How does a binder grip a surface made largely of helices, where much of the backbone is already hydrogen-bonded to itself? It has to work with a mix of small, aromatic and charged side chains, and with whatever backbone remains accessible. That is the problem a nanobody faces at this site on an antibiotic biosynthesis monooxygenase from Roseobacteraceae. All the complexes here are computed models, and all the binding outcomes are predictions rather than measurements.

The target sequence is: MILEIVRITVKEGTGDAFVQAMDEAMPLFKATEGCHGIEVLRSFEHPRHYFCLVKWDDVEAHTEKFQKSPDYKKLFNLIGATIEGEIETSHCEFLLRST

The starting nanobody is: QVQLVETGGGLVQAGGSLRLSCVASGGIDSINDVGWFRQAPGKERDFVAGISWENGKTYYQDSVKGRFTISRDNAKNTVYLQMNSLKPEDTAVYYCKADWLSEDEPGLRGSVWGRGTLVTVSS

This is the structural model for those sequences.
């Protein structure tokens, strides 16, 4: 199991629309084999910065299954107009946890 | 590949109106959204207004809300920016940008910019 961390900058004035679009997109993640959940976060320091945290079985569940599926097109149709600039993505392994 | 041409810029007095046009050609079926951006001299390029291709939802930065209207004419593959109640601070080069998503290569996406059109609002 890995964590995808995505930082997204939204266009000025579109933050609420982005959150609404991500809420509409939640079923796309729930329906994807190898996806174990998604969380959407907003930065306090940078109010136009949002983070999506997605748990996957492995990197290929994201890059080869989800990104190559019709659901990726549906996701981009919903959120693409609110995004400013490049999306920063990192795939991370879990090393340490304090419960 | 999508190509964009902006027209409709010019000189106008404060309180006046202009309509900008962005004509899209090539790869039109791949367009996801279109937006207008502006750049004043010595400043960064700022978002003005946007429209989603599939659902027609529109978005505005706060400073133009209620004064500017973005719209689309599907028959002409044209996006308009109707600018009313213009202020000197609206003076900028206005750029059209299209975000596209490949139909043939899953996950491949990008954007393209037009050349820009100058809007000057005199006091």
């Amino acid at each position: 199991m890995i964590l995808e961390i995505v930082r997204i900058t939204v266009k000025e004035g579109t933050g609420d629309a982005f959150v609404q679009a991500m809420d509409e997109a939640m079923p796309l993640f729930k329906a994807t084999e190898g996806c174990h959940g998604i969380e959407v976060l907003r930065s306090f320091e940078h109010p136009r910065h949002y983070f999506c945290l997605v748990k996957w079985d492995d990197v290929e569940a994201h890059t080869e299954k989800f990104q190559k599926s019709p659901d990726y097109k549906k996701l981009f149709n919903l959120i693409g107009a609110t995004i400013e600039g490049e999306i920063e993505t990192s795939h991370c392994e879990f090393l340490l946890r304090s419960t | 590949q999508v190509q964009l041409v902006e027209t409709g810029g010019g000189l106008v007095q404060a309180g006046g109106s202009l309509r900008l046009s962005c004509v899209a050609s090539g790869g039109i079926d791949s367009i996801n959204d279109v937006g207008w951006f502006r750049q004043a001299p010595g400043k960064e390029r700022d978002f003005v207004a946007g429209i989603s291709w599939e659902n027609g939802k529109t978005y505005y930065q706060d400073s133009v809300k209620g004064r500017f209207t973005i719209s689309r004419d599907n028959a002409k593959n044209t996006v308009y920016l109707q600018m009313n109640s213009l202020k000197p601070e609206d003076t900028a080069v206005y750029y059209c940008k299209a975000d596209w998503l490949s139909e043939d290569e899953p996950g491949l996406r990008g954007s393209v910019w037009g050349r820009g059109t100058l809007v000057t609002v005199s006091s």

Numbering runs sequentially along each chain, without an antibody scheme. At the start, the binder's N32 and D33 in CDR1 hydrogen-bond to target backbone. In CDR2, K57 pairs with target E24 and Y59 lies across alanines and threonines, while L101 and R109 in CDR3 rest against target F76. Each variant is made from the best design so far, the working design.

Is the binder with K57S and Y59L weaker or stronger? Much weaker, by prediction. Binder K57 forms a salt bridge with target E24, and Y59 covers target T14, A17, A81 and T82. With serine and leucine there, the binder cannot be placed reliably. A charge and a broad ring disappear together, so the blame cannot be divided.

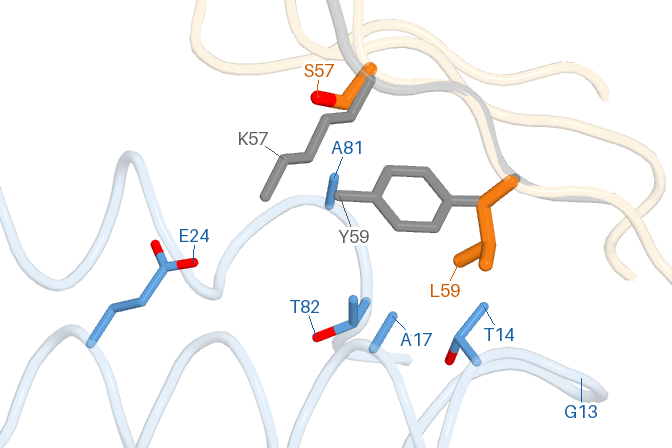
K57S and Y59L are overlaid on the earlier pose, with old side chains gray, new ones orange, and target G13, T14, A17, E24, A81 and T82 blue. Here and below, any dashes link polar atoms that lie close in one sampled model; the text counts only contacts that most of the models share.

Could S52V with R109D weaken the interaction? Yes, a large loss is predicted. Binder S52 only grazes target A81, whereas R109 hydrogen-bonds to target Y72 and leans on F76. The variant has no convincing bound arrangement. Trading a long cation for a short anion is a plausible cause, though the valine may contribute.

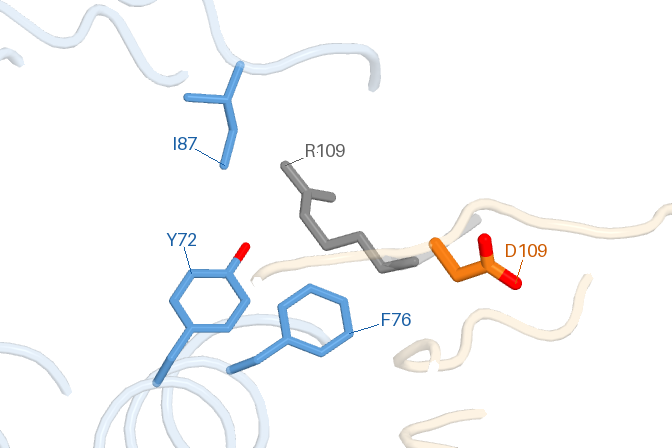
R109D is overlaid on the earlier pose beside target Y72, F76 and I87.

How would you characterise the effect of Y59E alone? Very unfavourable: predicted binding falls sharply. The tyrosine's cover over target T14, A17, A81 and T82 is removed, and no dependable complex emerges. These small, uncharged residues probably suit a flat ring and offer a carboxylate little in return for shedding water.

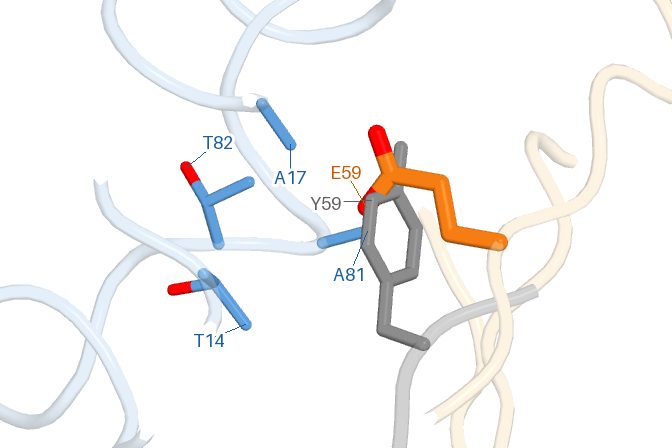
Y59E is shown with target T14, A17, A81 and T82.

Should the D99P variant be considered a downgrade? Yes, a severe one in the prediction. Binder D99 only brushes target K11, F76 and G80, so its contacts hardly explain why the model loses a clear binding position. Proline restricts the backbone and lacks an amide hydrogen, which may distort the base of CDR3.

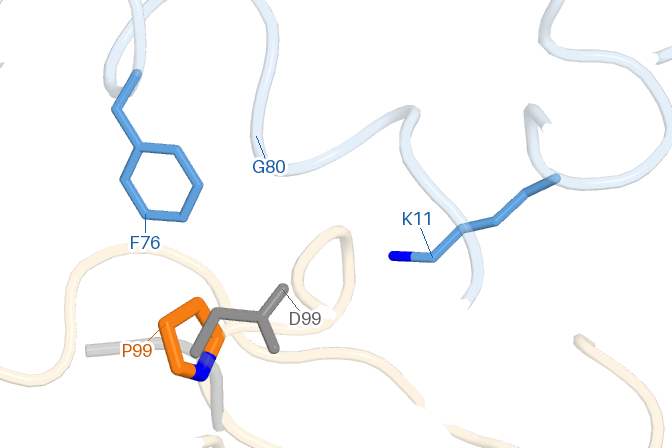
D99P is overlaid on the earlier pose near target K11, F76 and G80.

What would you predict for target engagement after K57R? Probably stronger engagement, according to the model. Arginine keeps the salt bridge that lysine makes with target E24. Its longer reach and broad guanidinium group may meet the carboxylate at a better angle. K57R enters the working design.

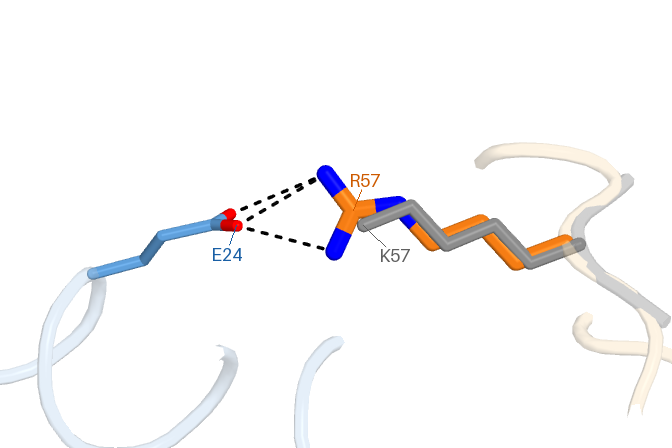
K57R is shown with target E24.

Weaker or stronger: the binder with S52Q and L108R? Stronger, as computed. Where serine skims target N77 and A81, glutamine rests against both and hydrogen-bonds to the N77 backbone. Binder position 108 makes no lasting contact before or after. Elsewhere, binder E54 gains a hydrogen bond to target N77 and R109 to the G85 backbone, while N32 loses its bond to F76. Glutamine's reach is an appealing explanation, but neither swap is tested alone, and both are carried forward.

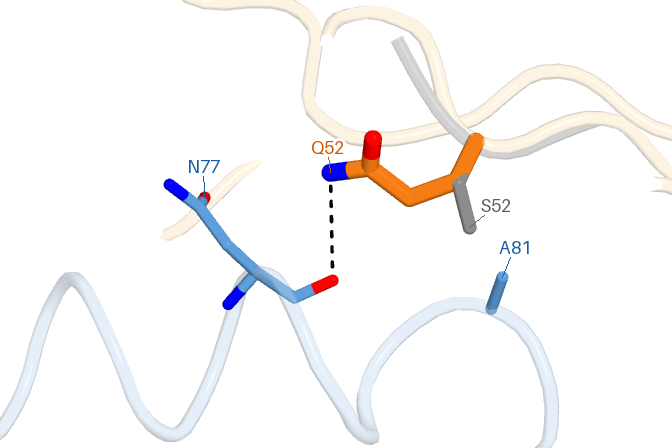
S52Q is shown with target N77 and A81.

Could D33N with R109L loosen the hold on the target? Yes, it is expected to loosen greatly. In the working design, binder D33 now forms a salt bridge with target K11, and R109 lies against target F76 and I83 while bonding to the G85 backbone. The variant cannot be positioned with confidence. Asparagine lacks the charge and leucine's side chain donates no hydrogen bond, so either could be responsible.

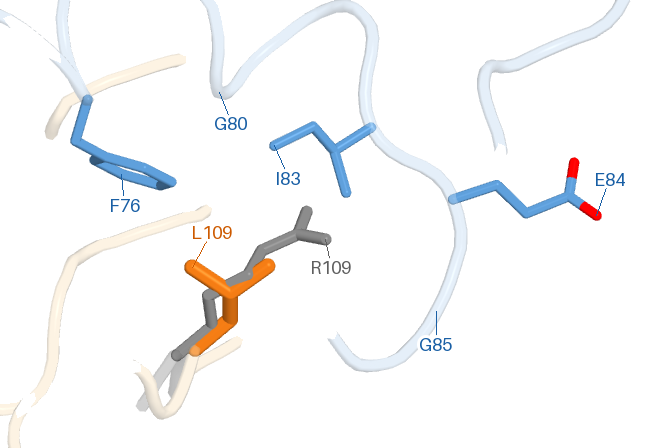
R109L is shown with target F76, G80, I83, E84 and G85.

What is the effect of D33N with D99E? Favourable: predicted binding improves. Binder N33 gives up the salt bridge with target K11, stays against A81 and hydrogen-bonds to the G80 backbone. E99 lightly touches target K11, G80 and I83. Binder N32 also regains its bond to the F76 backbone, and Q52 adds bonds to the backbone of target F76 and G80. This network may outweigh the lost charge pair, and both swaps join the working design.

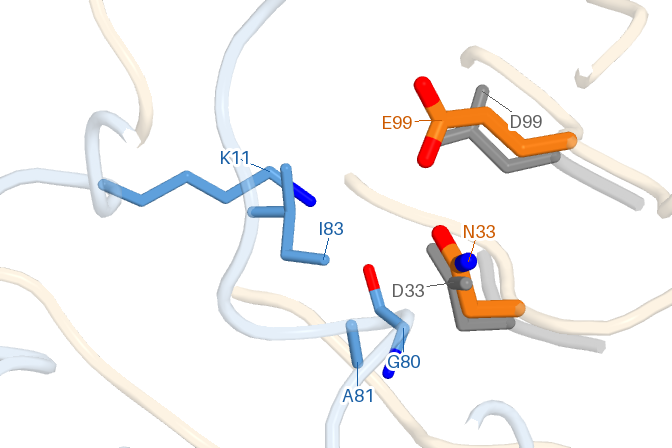
D33N and D99E are shown with target K11, G80, A81 and I83.

Is the variant with Y59W and R109K a step down from the working design? Yes, a large predicted downgrade. Tryptophan covers the same target residues as tyrosine, and lysine still meets target F76, with its backbone bond going to I83 instead of G85. Yet binder N32 and Q52 lose their bonds to target F76, and N33 its bond to G80. Conservative swaps can apparently preserve local contacts while unsettling others.

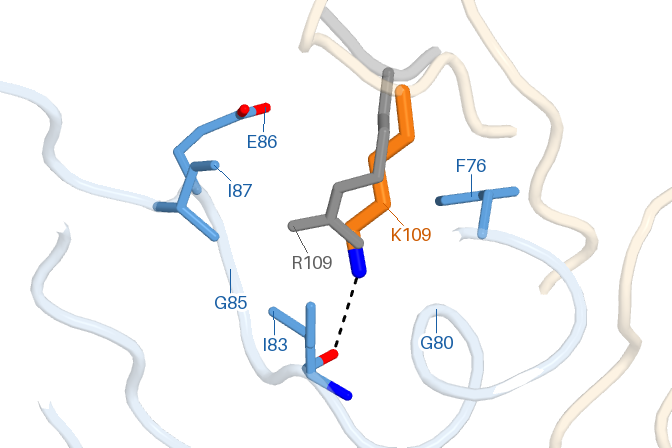
R109K is shown with target F76, G80, I83, G85, E86 and I87.

What consequence would you expect from I51E with G107Q? Much weaker engagement is predicted. Binder Q107 hydrogen-bonds to target Y72 and settles against Y72 and F76, far more than glycine manages, while position 51 loses its faint contact with target A81. However, the same backbone bonds from binder N32, N33 and Q52 vanish again. The glutamine may shift the binder, or a charge at the usually inward-facing position 51 may disturb CDR2.

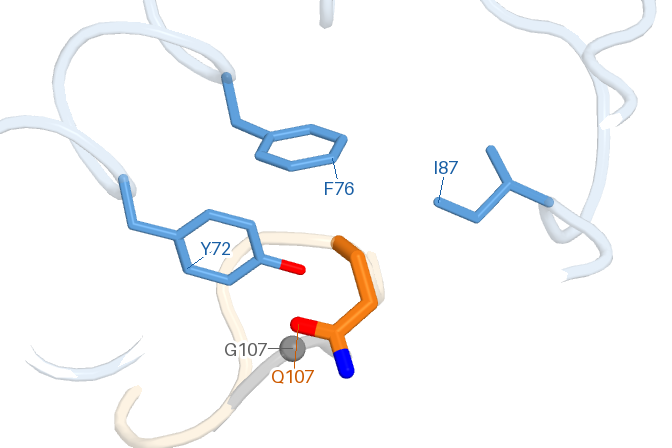
G107Q is shown with target Y72, F76 and I87, with the old binder laid onto the new pose.

Is the binder with Y59T weaker or stronger? Far weaker, as modelled. Threonine reaches only target T14, leaving A17, A81 and T82. Some contacts appear elsewhere, including binder F37 against target K11, but binder L101 comes away from target K73 and R109 from F76. This single swap suggests that position 59 needs a side chain broad enough to span the patch.

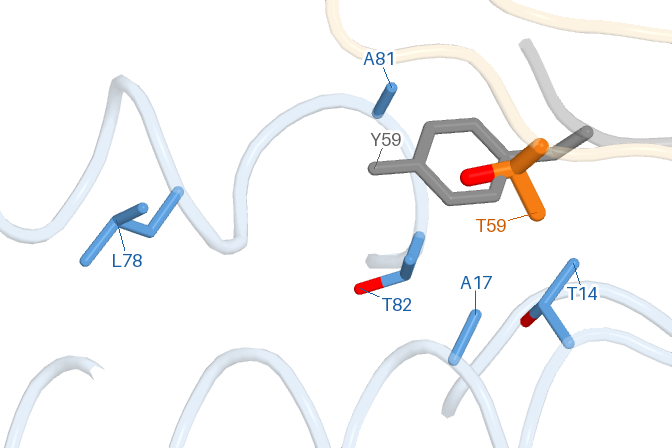
Y59T is shown with target T14, A17, L78, A81 and T82.

Could N32Y with Y59F weaken the interaction? Yes, and by a wide predicted margin. Binder Y32 lies against target F76 and G80 but forfeits asparagine's backbone bond. F59 keeps target A17, A81 and T82 but loses T14. Binder Q52 also shifts, gaining a backbone bond to target L78 and losing those to F76 and N77. The added bulk at 32, the missing hydroxyl at 59, or both may be at fault.

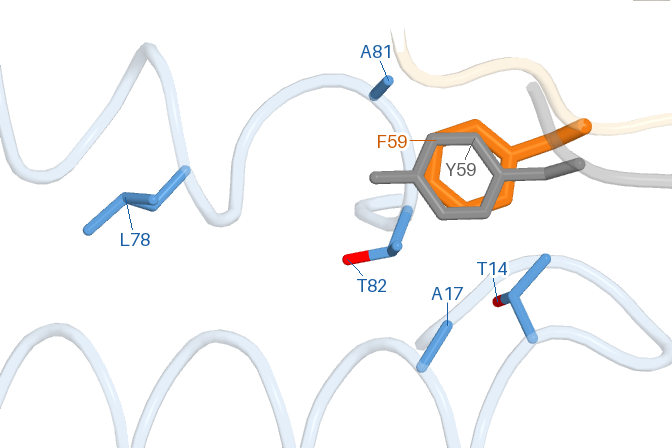
Y59F is shown with target T14, A17, L78, A81 and T82.

How would you describe the effect of E99N with R109K? Strongly unfavourable: computed binding suffers badly. Binder N99 loses the light contacts of glutamate, and K109 merely grazes target Y72 and F76, giving up arginine's hold on I83 and the G85 backbone. A new salt bridge between binder E103 and target K73 does not make up the difference. Lysine at 109 again accompanies a predicted loss, though again with a partner swap.

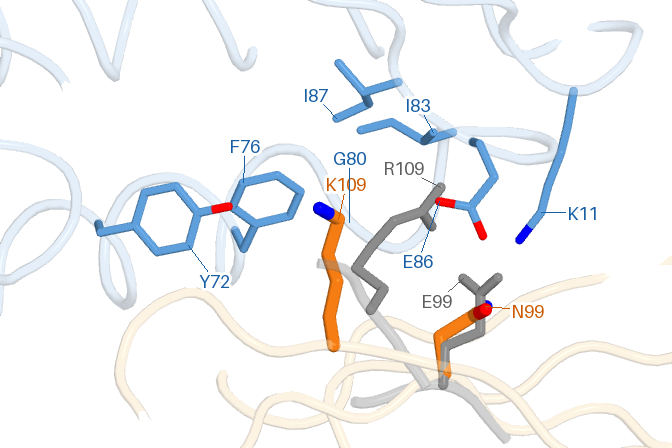
R109K and E99N are shown with target K11, Y72, F76, G80, I83, E86 and I87.

Should Q52G with R109F count as a downgrade? No, it is predicted to be essentially a lateral move. Glycine abandons glutamine's bonds to the backbone of target F76, N77, G80 and A81. Binder F109 loses the G85 bond but sits against target F76 and G80, and R108 now meets target E86. Aromatic packing may compensate, although the contacts do not fully explain the tie. The working design keeps Q52 and R109.

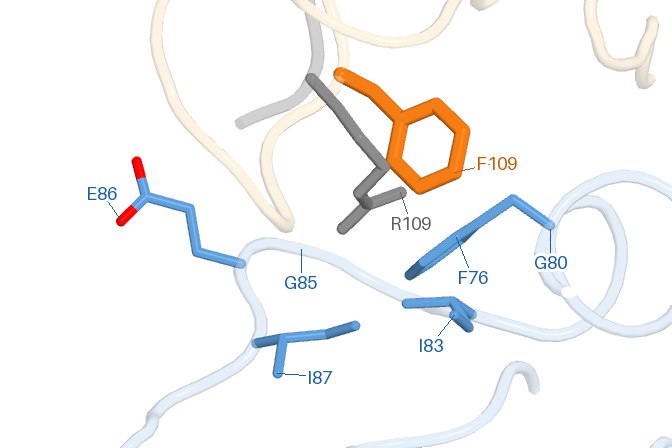
R109F is shown with target F76, G80, I83, G85, E86 and I87.

What would you predict for N33D with P106G? Probably weaker engagement, the model says. Binder D33 recovers the salt bridge with target K11 at the cost of the G80 backbone bond, and N32 and Q52 lose their bonds to target F76. Glycine at 106 also drops proline's contact with target Q67. The result fits a preference for an amide at 33, but a looser CDR3 could explain it too.

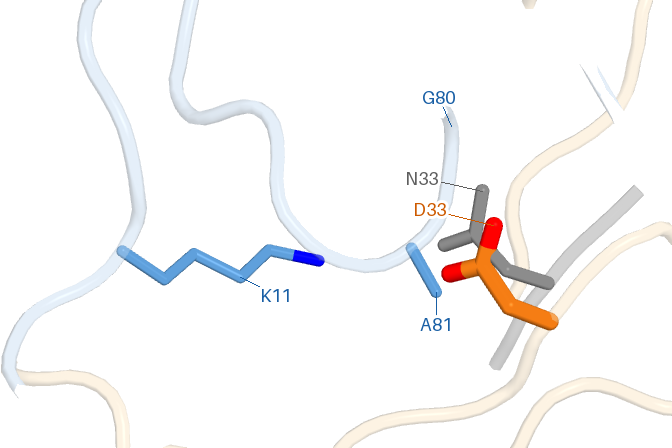
N33D is shown with target K11, G80 and A81.

Weaker or stronger: the binder with P106G and G107T? Weaker, by prediction. Binder T107 takes over the contact with target Q67, G106 just brushes target Y72, and Q52 loses its bond to the G80 backbone. Both variants containing P106G fall behind, hinting that proline's stiffness helps, though neither isolates it.

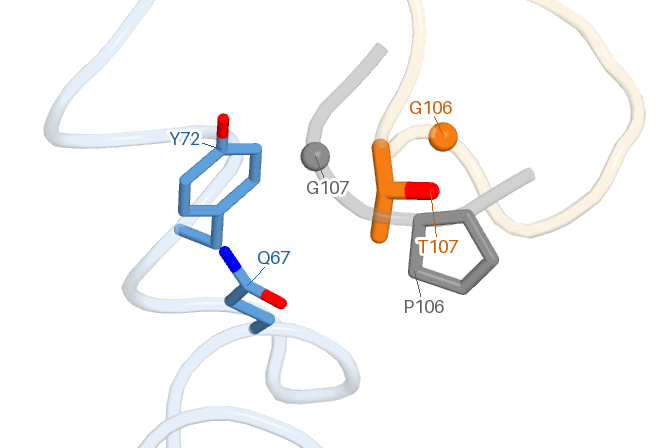
G107T and P106G are shown with target Q67 and Y72.

The best design overall carries D33N, S52Q, K57R, D99E and L108R. It is predicted to bind far better than the start, with a confidently modelled interface.

Its sequence is: QVQLVETGGGLVQAGGSLRLSCVASGGIDSINNVGWFRQAPGKERDFVAGIQWENGRTYYQDSVKGRFTISRDNAKNTVYLQMNSLKPEDTAVYYCKAEWLSEDEPGRRGSVWGRGTLVTVSS

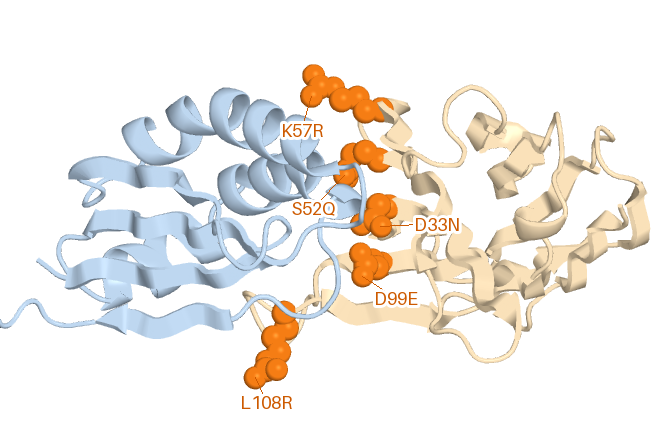
The final complex shows the target in pale blue and the binder in pale orange, with side chains that differ from the start as orange spheres.

What, then, does this target want? The predictions favour neutral amides at binder positions 32, 33 and 52, hydrogen-bonding to the backbone of target F76, N77, G80 and A81, although glycine at 52 is tolerated alongside phenylalanine at 109. The clearest evidence, from single swaps, favours arginine at 57 opposite target E24, and tyrosine at 59 across target T14, A17, A81 and T82.

In CDR3, the favoured design sets L101 against target Y72, K73 and F76, P106 against Q67, and R109 along F76 and I83 to reach the G85 backbone, with glutamate at 99 near target K11. The predictions argue against a small or acidic residue at 59 and proline at 99. Less firmly, because the swaps come in pairs, they discourage aspartate, leucine or lysine at 109, other rings at 59, glycine at 106, and bulky additions that gain a local contact while the backbone hydrogen bonds slip.